Fitting a helical minibinder to a Helicobacter DUF177 protein

How does a small protein cover an oily surface that is surrounded by negative charge? This site on a DUF177 domain-containing protein from Helicobacter sets phenylalanines, isoleucines and leucines among glutamates, aspartates and serines. A binder has to shield the nonpolar groups from water without stranding the polar ones. All structures and outcomes here are computed rather than measured, so read every change in binding as a prediction.

Target sequence: MRIEFRKITEKPKQIHLIYDNKQSEIMLENEYIELQGEIMRQDSKLVIFRGSIKGNLELICSLSGNEFDAKIDESLVLYFSDGIWESQSQSKAINSLDVIEFFDGFIDFDFVLTSELESIRLDYNIKE

Starting binder: LREEIEEIIEKKIEEIIEFIENYFKKIKKLSEKERKEYRRKFLRKLVKILMHFERMVKQLLKILEEAEAQ

Computed backbone of the complex, before any changes:
């Protein structure tokens, strides 16, 4: 699942991506995450995604160590750069560590969703 | 090319170190209640930062290897 930076304009474009066991070897058959929102260009290098991440994951409870099924529903803002992002850009409100840089002209959503998945799995998760 | 790639990687490392240093400075000023939540948010963000960094380095090293193979 890859999107070319050149094809992203300042007009918002709808994004709906599903990442599950068919796309990922690290996901169980009953697991999925869904990325839904809008993507638009901010300047010559910077692209913003605004939306949500939803899904169903099997997580480990940090208190008991037992597995449990968790529904995920979080708002999400992502920043992508076509090449190196420099902190001196006109978007000074954006922390440079929040920007994901790509060097081959594409946004790699397989990687983006994998990184979100791993951050959720490594979080401090509690079965209610 | 090599020097440019090294500079890019080195600058990102400096940014990551600063992020970690700011965590240690701020957590000393927090109450015990506040520390648990602050640590959780920090670790979740750090995981993503490190994954992004690993990917960036792999991509830059691939570019360098292709350039040097000629």
């Amino acid at each position: 699942m890859r999107i070319e930076f050149r094809k992203i304009t300042e007009k918002p474009k709808q994004i709906h991506l599903i990442y599950d066991n068919k796309q990922s070897e690290i996901m169980l058959e009953n697991e999925y995450i869904e990325l839904q929102g809008e993507i638009m260009r901010q300047d010559s290098k910077l692209v913003i995604f605004r939306g949500s991440i939803k899904g169903n994951l099997e997580l480990i409870c940090s208190l008991s160590g037992n597995e449990f099924d968790a529904k995920i529903d979080e708002s999400l803002v992502l920043y992508f750069s076509d090449g190196i992002w420099e902190s001196q850009s006109q978007s000074k409100a954006i922390n440079s560590l929040d920007v994901i840089e790509f060097f081959d002209g594409f946004i790699d959503f397989d990687f983006v969703l994998t990184s979100e998945l791993e951050s959720i799995r490594l979080d401090y998760n509690i079965k209610e | 090319l090599r020097e440019e790639i090294e500079e890019i990687i080195e600058k990102k490392i400096e940014e990551i170190i600063e992020f970690i240093e700011n965590y240690f400075k701020k957590i000393k000023k927090l109450s015990e209640k506040e520390r648990k939540e602050y640590r959780r948010k920090f670790l979740r963000k750090l995981v993503k930062i490190l994954m992004h960094f690993e990917r960036m380095v792999k991509q830059l090293l691939k570019i360098l290897e292709e350039a040097e193979a000629q």

The 70-residue binder meets the target mainly through its second helix, with support from the first. Residues numbered up to 70 below belong to the binder, and those with higher numbers to the target. Each variant is made from and compared with the incumbent, the best design so far.

1. Problem: What happens when Arg55, on the binder's second helix, changes to Met? Solution: Computed binding goes up, and the variant becomes the incumbent. Arginine rests against target Phe102 and Phe111 while forming a salt bridge with Asp108. Methionine gives up the bridge but keeps both aromatic neighbours, which suggests that an uncharged, greasy side chain suits this spot better.

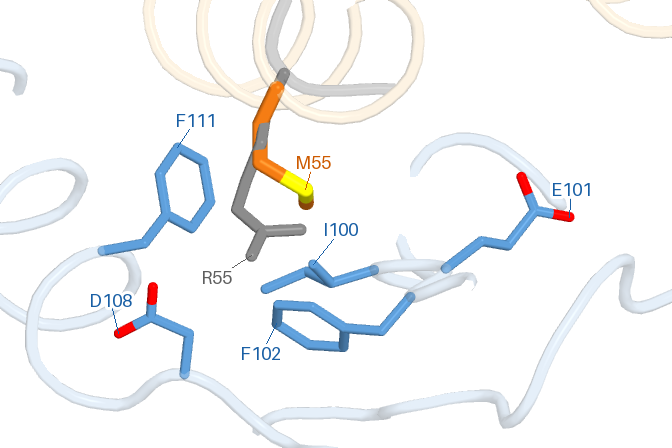
Arg55 to Met, with the old side chain gray, the new one orange, and target residues including Phe102, Asp108 and Phe111 blue. The close-ups each come from a single predicted structure, whose polar contacts are dashed; the text follows the consensus of the predictions, so the two can differ.

2. Problem: How do Lys12 to Arg, Met51 to Leu and His52 to Tyr fare together? Solution: The variant ranks higher, and all three carry forward. On the first helix, Arg12 preserves the salt bridge to target Glu101. On the second, Leu51 retains only Ser115 from methionine's broader footprint, while Tyr52 lies against Ile100 and Phe111, where the preceding design's histidine reaches just Ile100. No substitution can be credited alone.

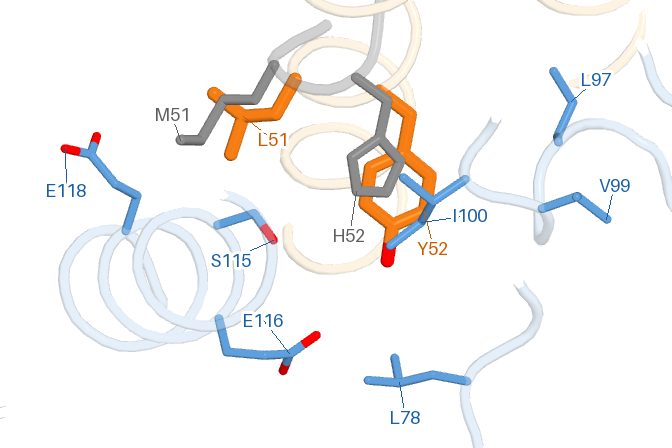
His52 to Tyr and Met51 to Leu near target Val99, Ile100, Ser115 and Glu118.

3. Problem: What follows from Lys48 to Leu, Ile49 to Leu and Tyr52 to Arg? Solution: The modelled interaction gets much weaker, and the binder sits differently. Position 48 trades its salt bridge with target Glu116 for contacts with Ile100, Phe111 and Ser115. Position 49 leaves Leu97, and Arg52 hydrogen bonds to the Glu101 backbone in place of tyrosine's packing. With so much rearranged, the blame cannot be divided.

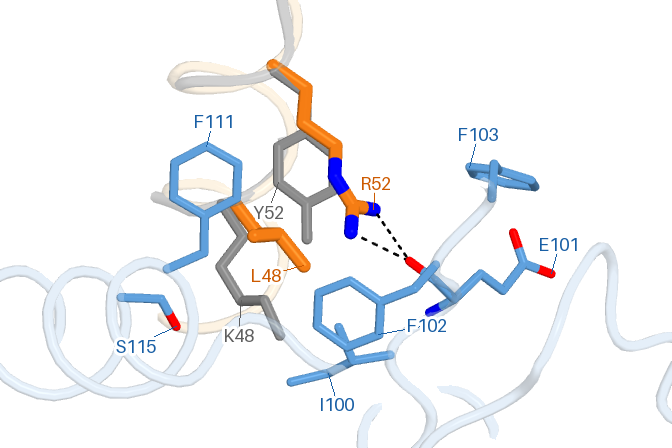
Tyr52 to Arg and Lys48 to Leu near target Ile100, Glu101 and Phe111, with the old binder overlaid on the new pose.

4. Problem: What is the effect of Ile8 to Asn, Tyr52 to Ala and Ile63 to Leu? Solution: The combination is predicted to be strongly deleterious. Positions 8 and 63 keep their respective target partners, Ile84 and Phe103, but Ala52 loses Ile100 and only grazes Phe111. Removing a large ring from the middle of the interface is the likeliest cause, though it is not isolated here.

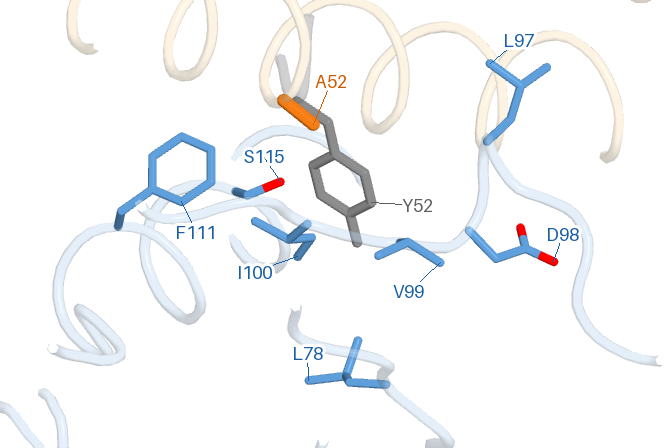
Tyr52 to Ala beside target Val99, Ile100 and Phe111.

5. Problem: Where does a variant with Ile16 to Thr, Arg40 to Gln and Tyr52 to His land? Solution: It ranks lower. Position 16 hardly reaches target Leu97 in either form. Gln40 loses arginine's salt bridge to Asp123 and its close fit against Tyr124, while His52 keeps Ile100 and Phe111 and adds a hydrogen bond to Ser115. The missing charge, the smaller ring or both could be responsible.

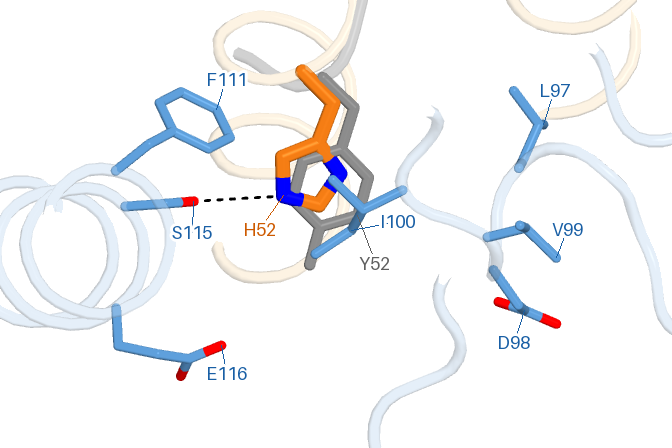
Tyr52 to His among target Ile100, Phe111 and Ser115.

6. Problem: What does Tyr52 to Arg do on its own? Solution: Computed binding goes down. Arginine still lies along target Ile100 and Phe111 and adds a hydrogen bond to the Leu97 backbone, while binder Met56 slips off Ile84. A flexible, charged chain probably covers this nonpolar patch less well than a tyrosine ring does.

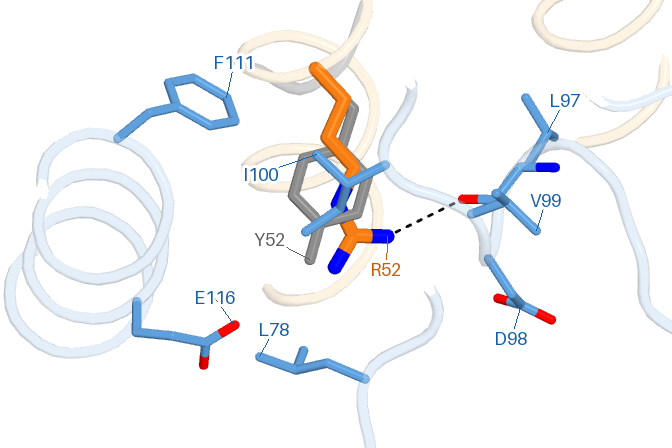
Tyr52 to Arg with target Leu97, Ile100 and Phe111.

7. Problem: How does the second helix take Met56 to Phe? Solution: The substitution is predicted to be neutral, so methionine stays. Both side chains touch target Phe103, and the ring exchanges a contact with Ile84 for one with Glu101. The extra bulk seems to relocate the packing without improving it.

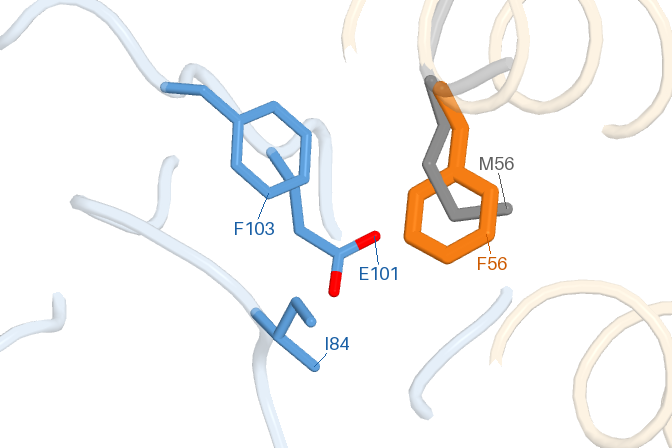
Met56 to Phe near target Ile84, Glu101 and Phe103.

8. Problem: What comes of Arg12 to Lys, Val47 to Ile and Tyr52 to Phe? Solution: The variant ranks far worse. Yet Lys12 still pairs with target Glu101, Ile47 still meets Ser119 and Leu122, and Phe52 still covers Ile100 and Phe111. Binder Met56 loses Ile84, but the contacts hardly explain so large a drop. The tyrosine hydroxyl may matter, although the accompanying substitutions leave that uncertain.

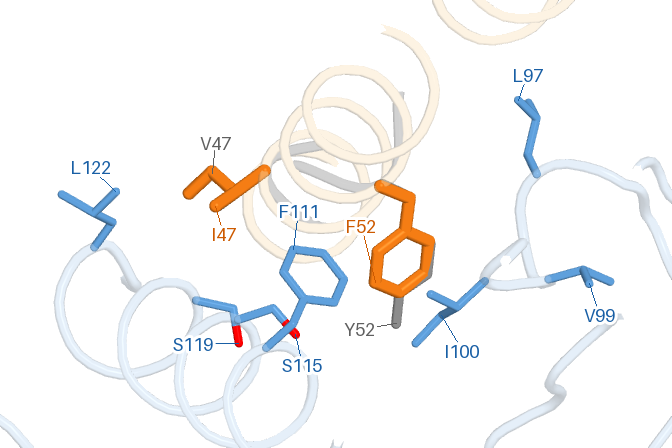
Tyr52 to Phe and Val47 to Ile with target Ile100, Phe111, Ser119 and Leu122.

9. Problem: What happens with Arg44 to Tyr, earlier in the second helix? Solution: Computed binding is about level, and the incumbent stands. Arginine's salt bridges to target Glu74 and Asp123 give way to a ring resting on Ser119 and Asp123. Either the new packing compensates, or those bridges contribute little, as is common for charge pairs exposed to water.

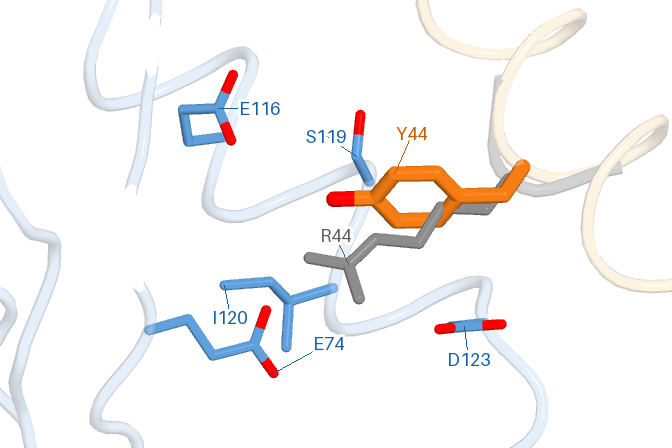
Arg44 to Tyr beside target Glu74, Ser119 and Asp123.

10. Problem: How does Leu60 to Val, toward the end of that helix, compare? Solution: It ranks about the same and is not adopted. Valine is shorter but reaches target Phe103 as leucine does, so either aliphatic side chain appears sufficient for this contact.

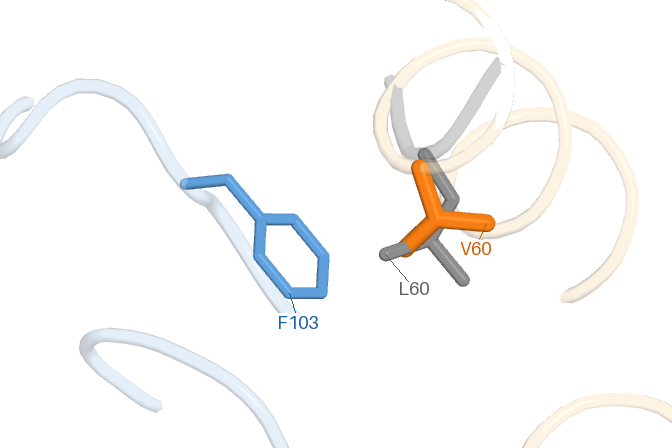
Leu60 to Val next to target Phe103.

11. Problem: What is the result of Lys48 to Tyr, midway along the second helix? Solution: Computed binding goes down sharply, and the binder adopts another pose. Lysine pairs with target Glu116 and leans on Ser119, whereas tyrosine ends up against Ile100 and Phe111, hydrogen bonded to the Glu101 backbone. The lost charge pair may be what holds the helix in register.

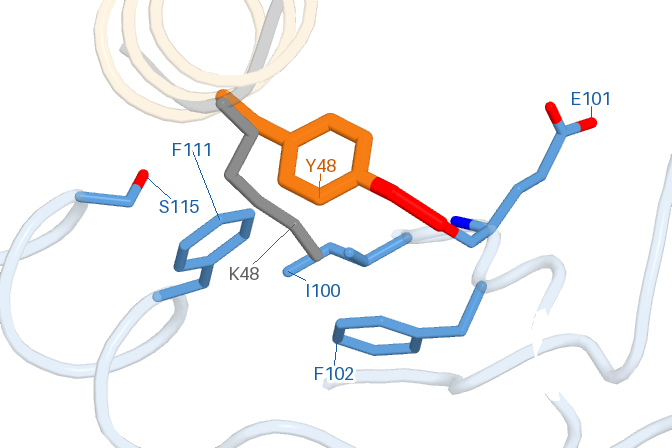
Lys48 to Tyr near target Ile100, Glu101 and Phe111, with the old binder overlaid on the new pose.

12. Problem: How does the binder respond to Leu51 to Ala? Solution: The modelled interaction is essentially unchanged, and leucine is retained. Leucine sits against target Ser115, while alanine only brushes that residue and Phe111. Since most of the side chain can go without evident cost, position 51 probably carries little of the interface.

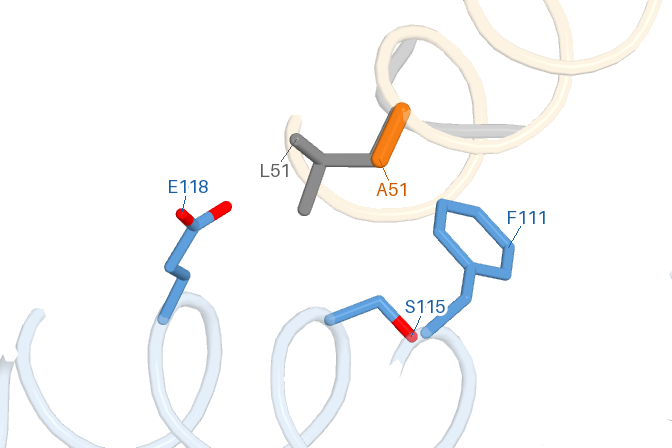
Leu51 to Ala with target Phe111, Ser115 and Glu118.

13. Problem: What does Arg12 to His do on the first helix? Solution: It is predicted to be highly deleterious. The salt bridge to target Glu101 disappears, leaving histidine in faint contact with Ser96, Leu97 and Glu101, and binder Met56 parts from Ile84. Histidine is shorter and mostly uncharged at neutral pH, so it likely lacks both the reach and the charge for this pairing.

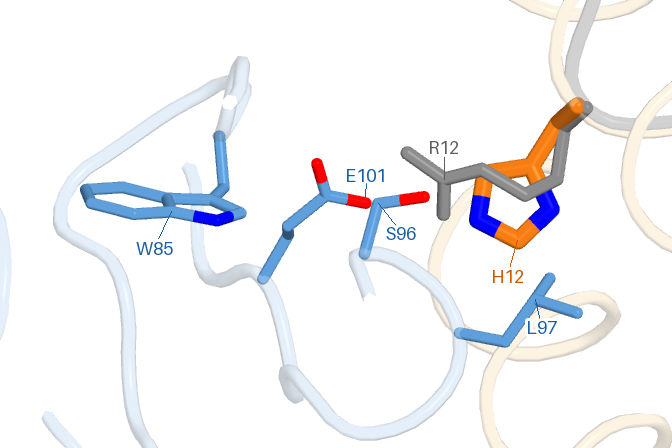
Arg12 to His near target Ser96, Leu97 and Glu101.

14. Problem: Where does Arg44 to Asn place the design? Solution: It ranks alongside the incumbent, which remains. Asparagine replaces the salt bridges to target Glu74 and Asp123 with a hydrogen bond to Ser119. Together with the tyrosine variant, this suggests that a positive charge is optional at position 44.

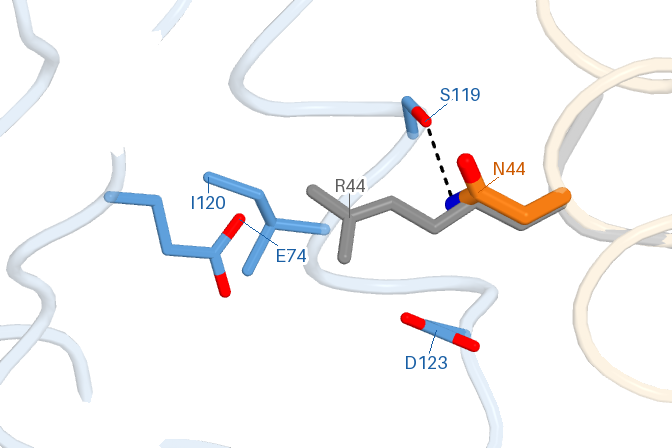
Arg44 to Asn among target Glu74, Ser119 and Asp123.

15. Problem: What follows from Tyr52 to Leu? Solution: The modelled interaction becomes far weaker. Leucine still touches target Ile100 and Phe111, but binder Val47 and Lys48 lose their packing against Ser119, and Met56 loses Ile84. Hydrophobicity alone appears insufficient here, and tyrosine's shape may help seat the surrounding helix.

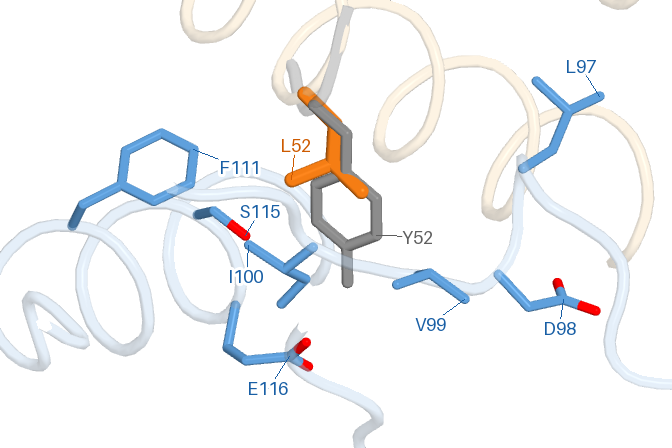
Tyr52 to Leu beside target Ile100, Phe111 and Ser115.

16. Problem: How does Met56 to Asn fare? Solution: It ranks worse. Asparagine keeps target Phe103 and hydrogen bonds to Glu101, but it gives up Ile84, and binder Gln59 loses its own bond to the Glu101 backbone. Phenylalanine also leaves Ile84 and pays no penalty, so the cost more plausibly lies in added polarity or the displaced hydrogen bond.

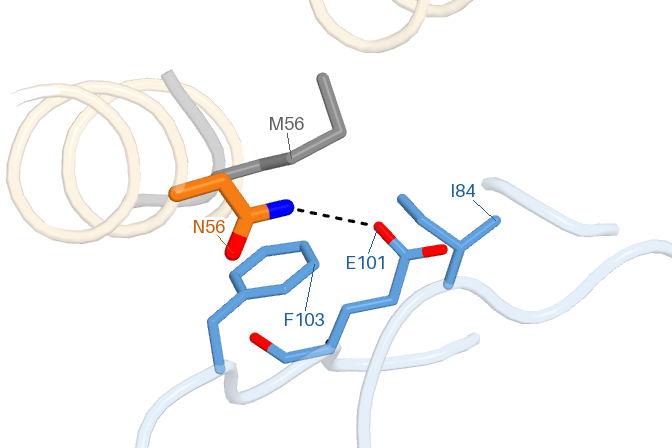
Met56 to Asn with target Ile84, Glu101 and Phe103.

17. Problem: What is the effect of Met55 to Phe? Solution: The substitution is predicted to be beneficial, and this variant takes over as the incumbent. Methionine by now contacts only target Phe111, whereas phenylalanine spans Ile100, Phe102 and Phe111. Binder Tyr52 also picks up Val99. A broad, rigid ring seems to fill this aromatic patch more completely than a flexible chain.

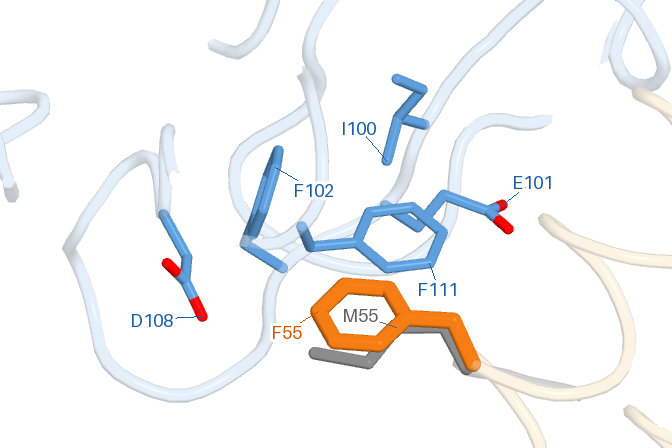
Met55 to Phe among target Ile100, Phe102 and Phe111.

18. Problem: What happens with Lys48 to Glu? Solution: The variant ranks far lower, and the binder shifts on the target. The bridge to target Glu116 is gone, and Glu48 lands by Ile100 and Phe111, bonded to the backbone of Glu101 and close to its like charge. Every replacement of Lys48 comes with a changed pose, supporting the idea that lysine positions the helix.

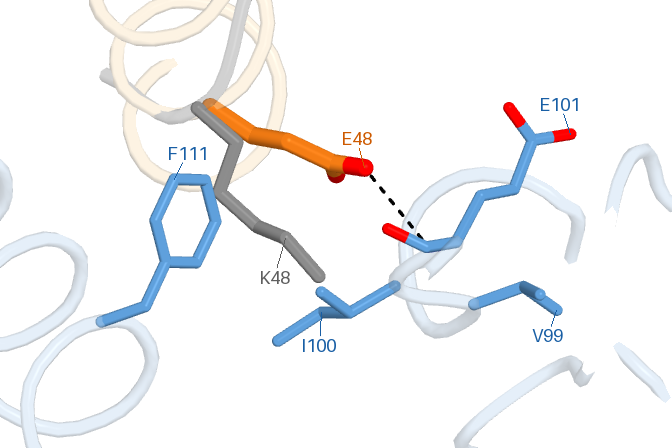
Lys48 to Glu near target Ile100, Glu101 and Phe111, with the old binder overlaid on the new pose.

19. Problem: What do Arg44 to Met, Lys45 to Leu and Val47 to Ser do together? Solution: Computed binding goes down. Met44 forfeits the bridges to target Glu74 and Asp123, Leu45 loses the one to Asp98, and Ser47 leaves Ser119 and scarcely reaches Leu122. Because position 44 tolerates other uncharged residues, suspicion falls on positions 45 and 47, or on the accumulated losses.

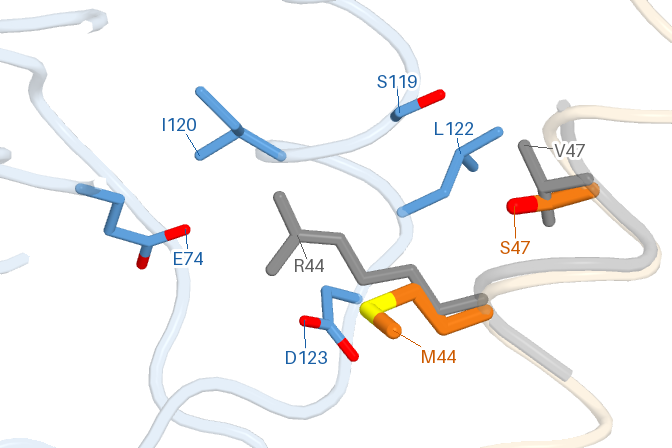
Arg44 to Met and Val47 to Ser with target Glu74, Ser119, Leu122 and Asp123.

The best design overall is variant 17, which ranks far better than the starting binder. Its net substitutions are Lys12 to Arg, Met51 to Leu, His52 to Tyr and Arg55 to Phe.

Final binder: LREEIEEIIEKRIEEIIEFIENYFKKIKKLSEKERKEYRRKFLRKLVKILLYFEFMVKQLLKILEEAEAQ

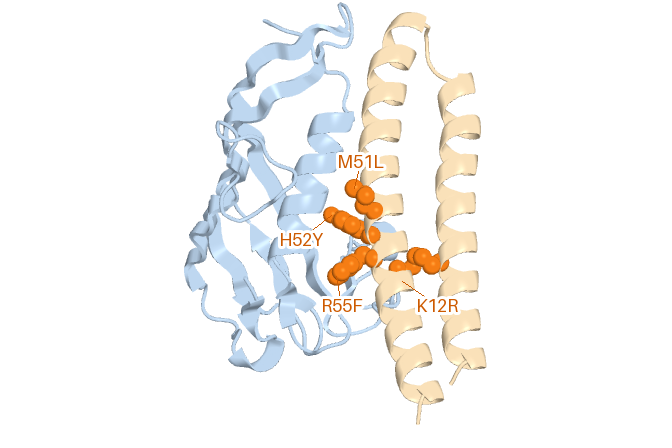
The whole final complex, with the target pale blue, the binder pale orange and the side chains that differ from the start as orange spheres.

The predictions favor a binder that covers the target's nonpolar centre with aromatic rings. At binder position 55, facing Ile100, Phe102 and Phe111, methionine improves on arginine and phenylalanine improves on methionine. At position 52, over Val99, Ile100 and Phe111, tyrosine is preferred: arginine and leucine each rank lower, as does every combination that removes it. Around target Phe103 the requirements look looser, with methionine or phenylalanine accepted at 56 and leucine or valine at 60.

Around that centre, the models favor positive charge at particular places: lysine at binder position 48 for target Glu116, and a long cationic side chain, here arginine, at 12 for Glu101. Arg40, Lys45 and Val47 are prudent to keep, though the evidence comes only from combined substitutions, while positions 44 and 51 leave room for variation. The changes to avoid are replacing Lys48 or Tyr52, putting histidine at 12, and placing a small polar residue such as asparagine at 56.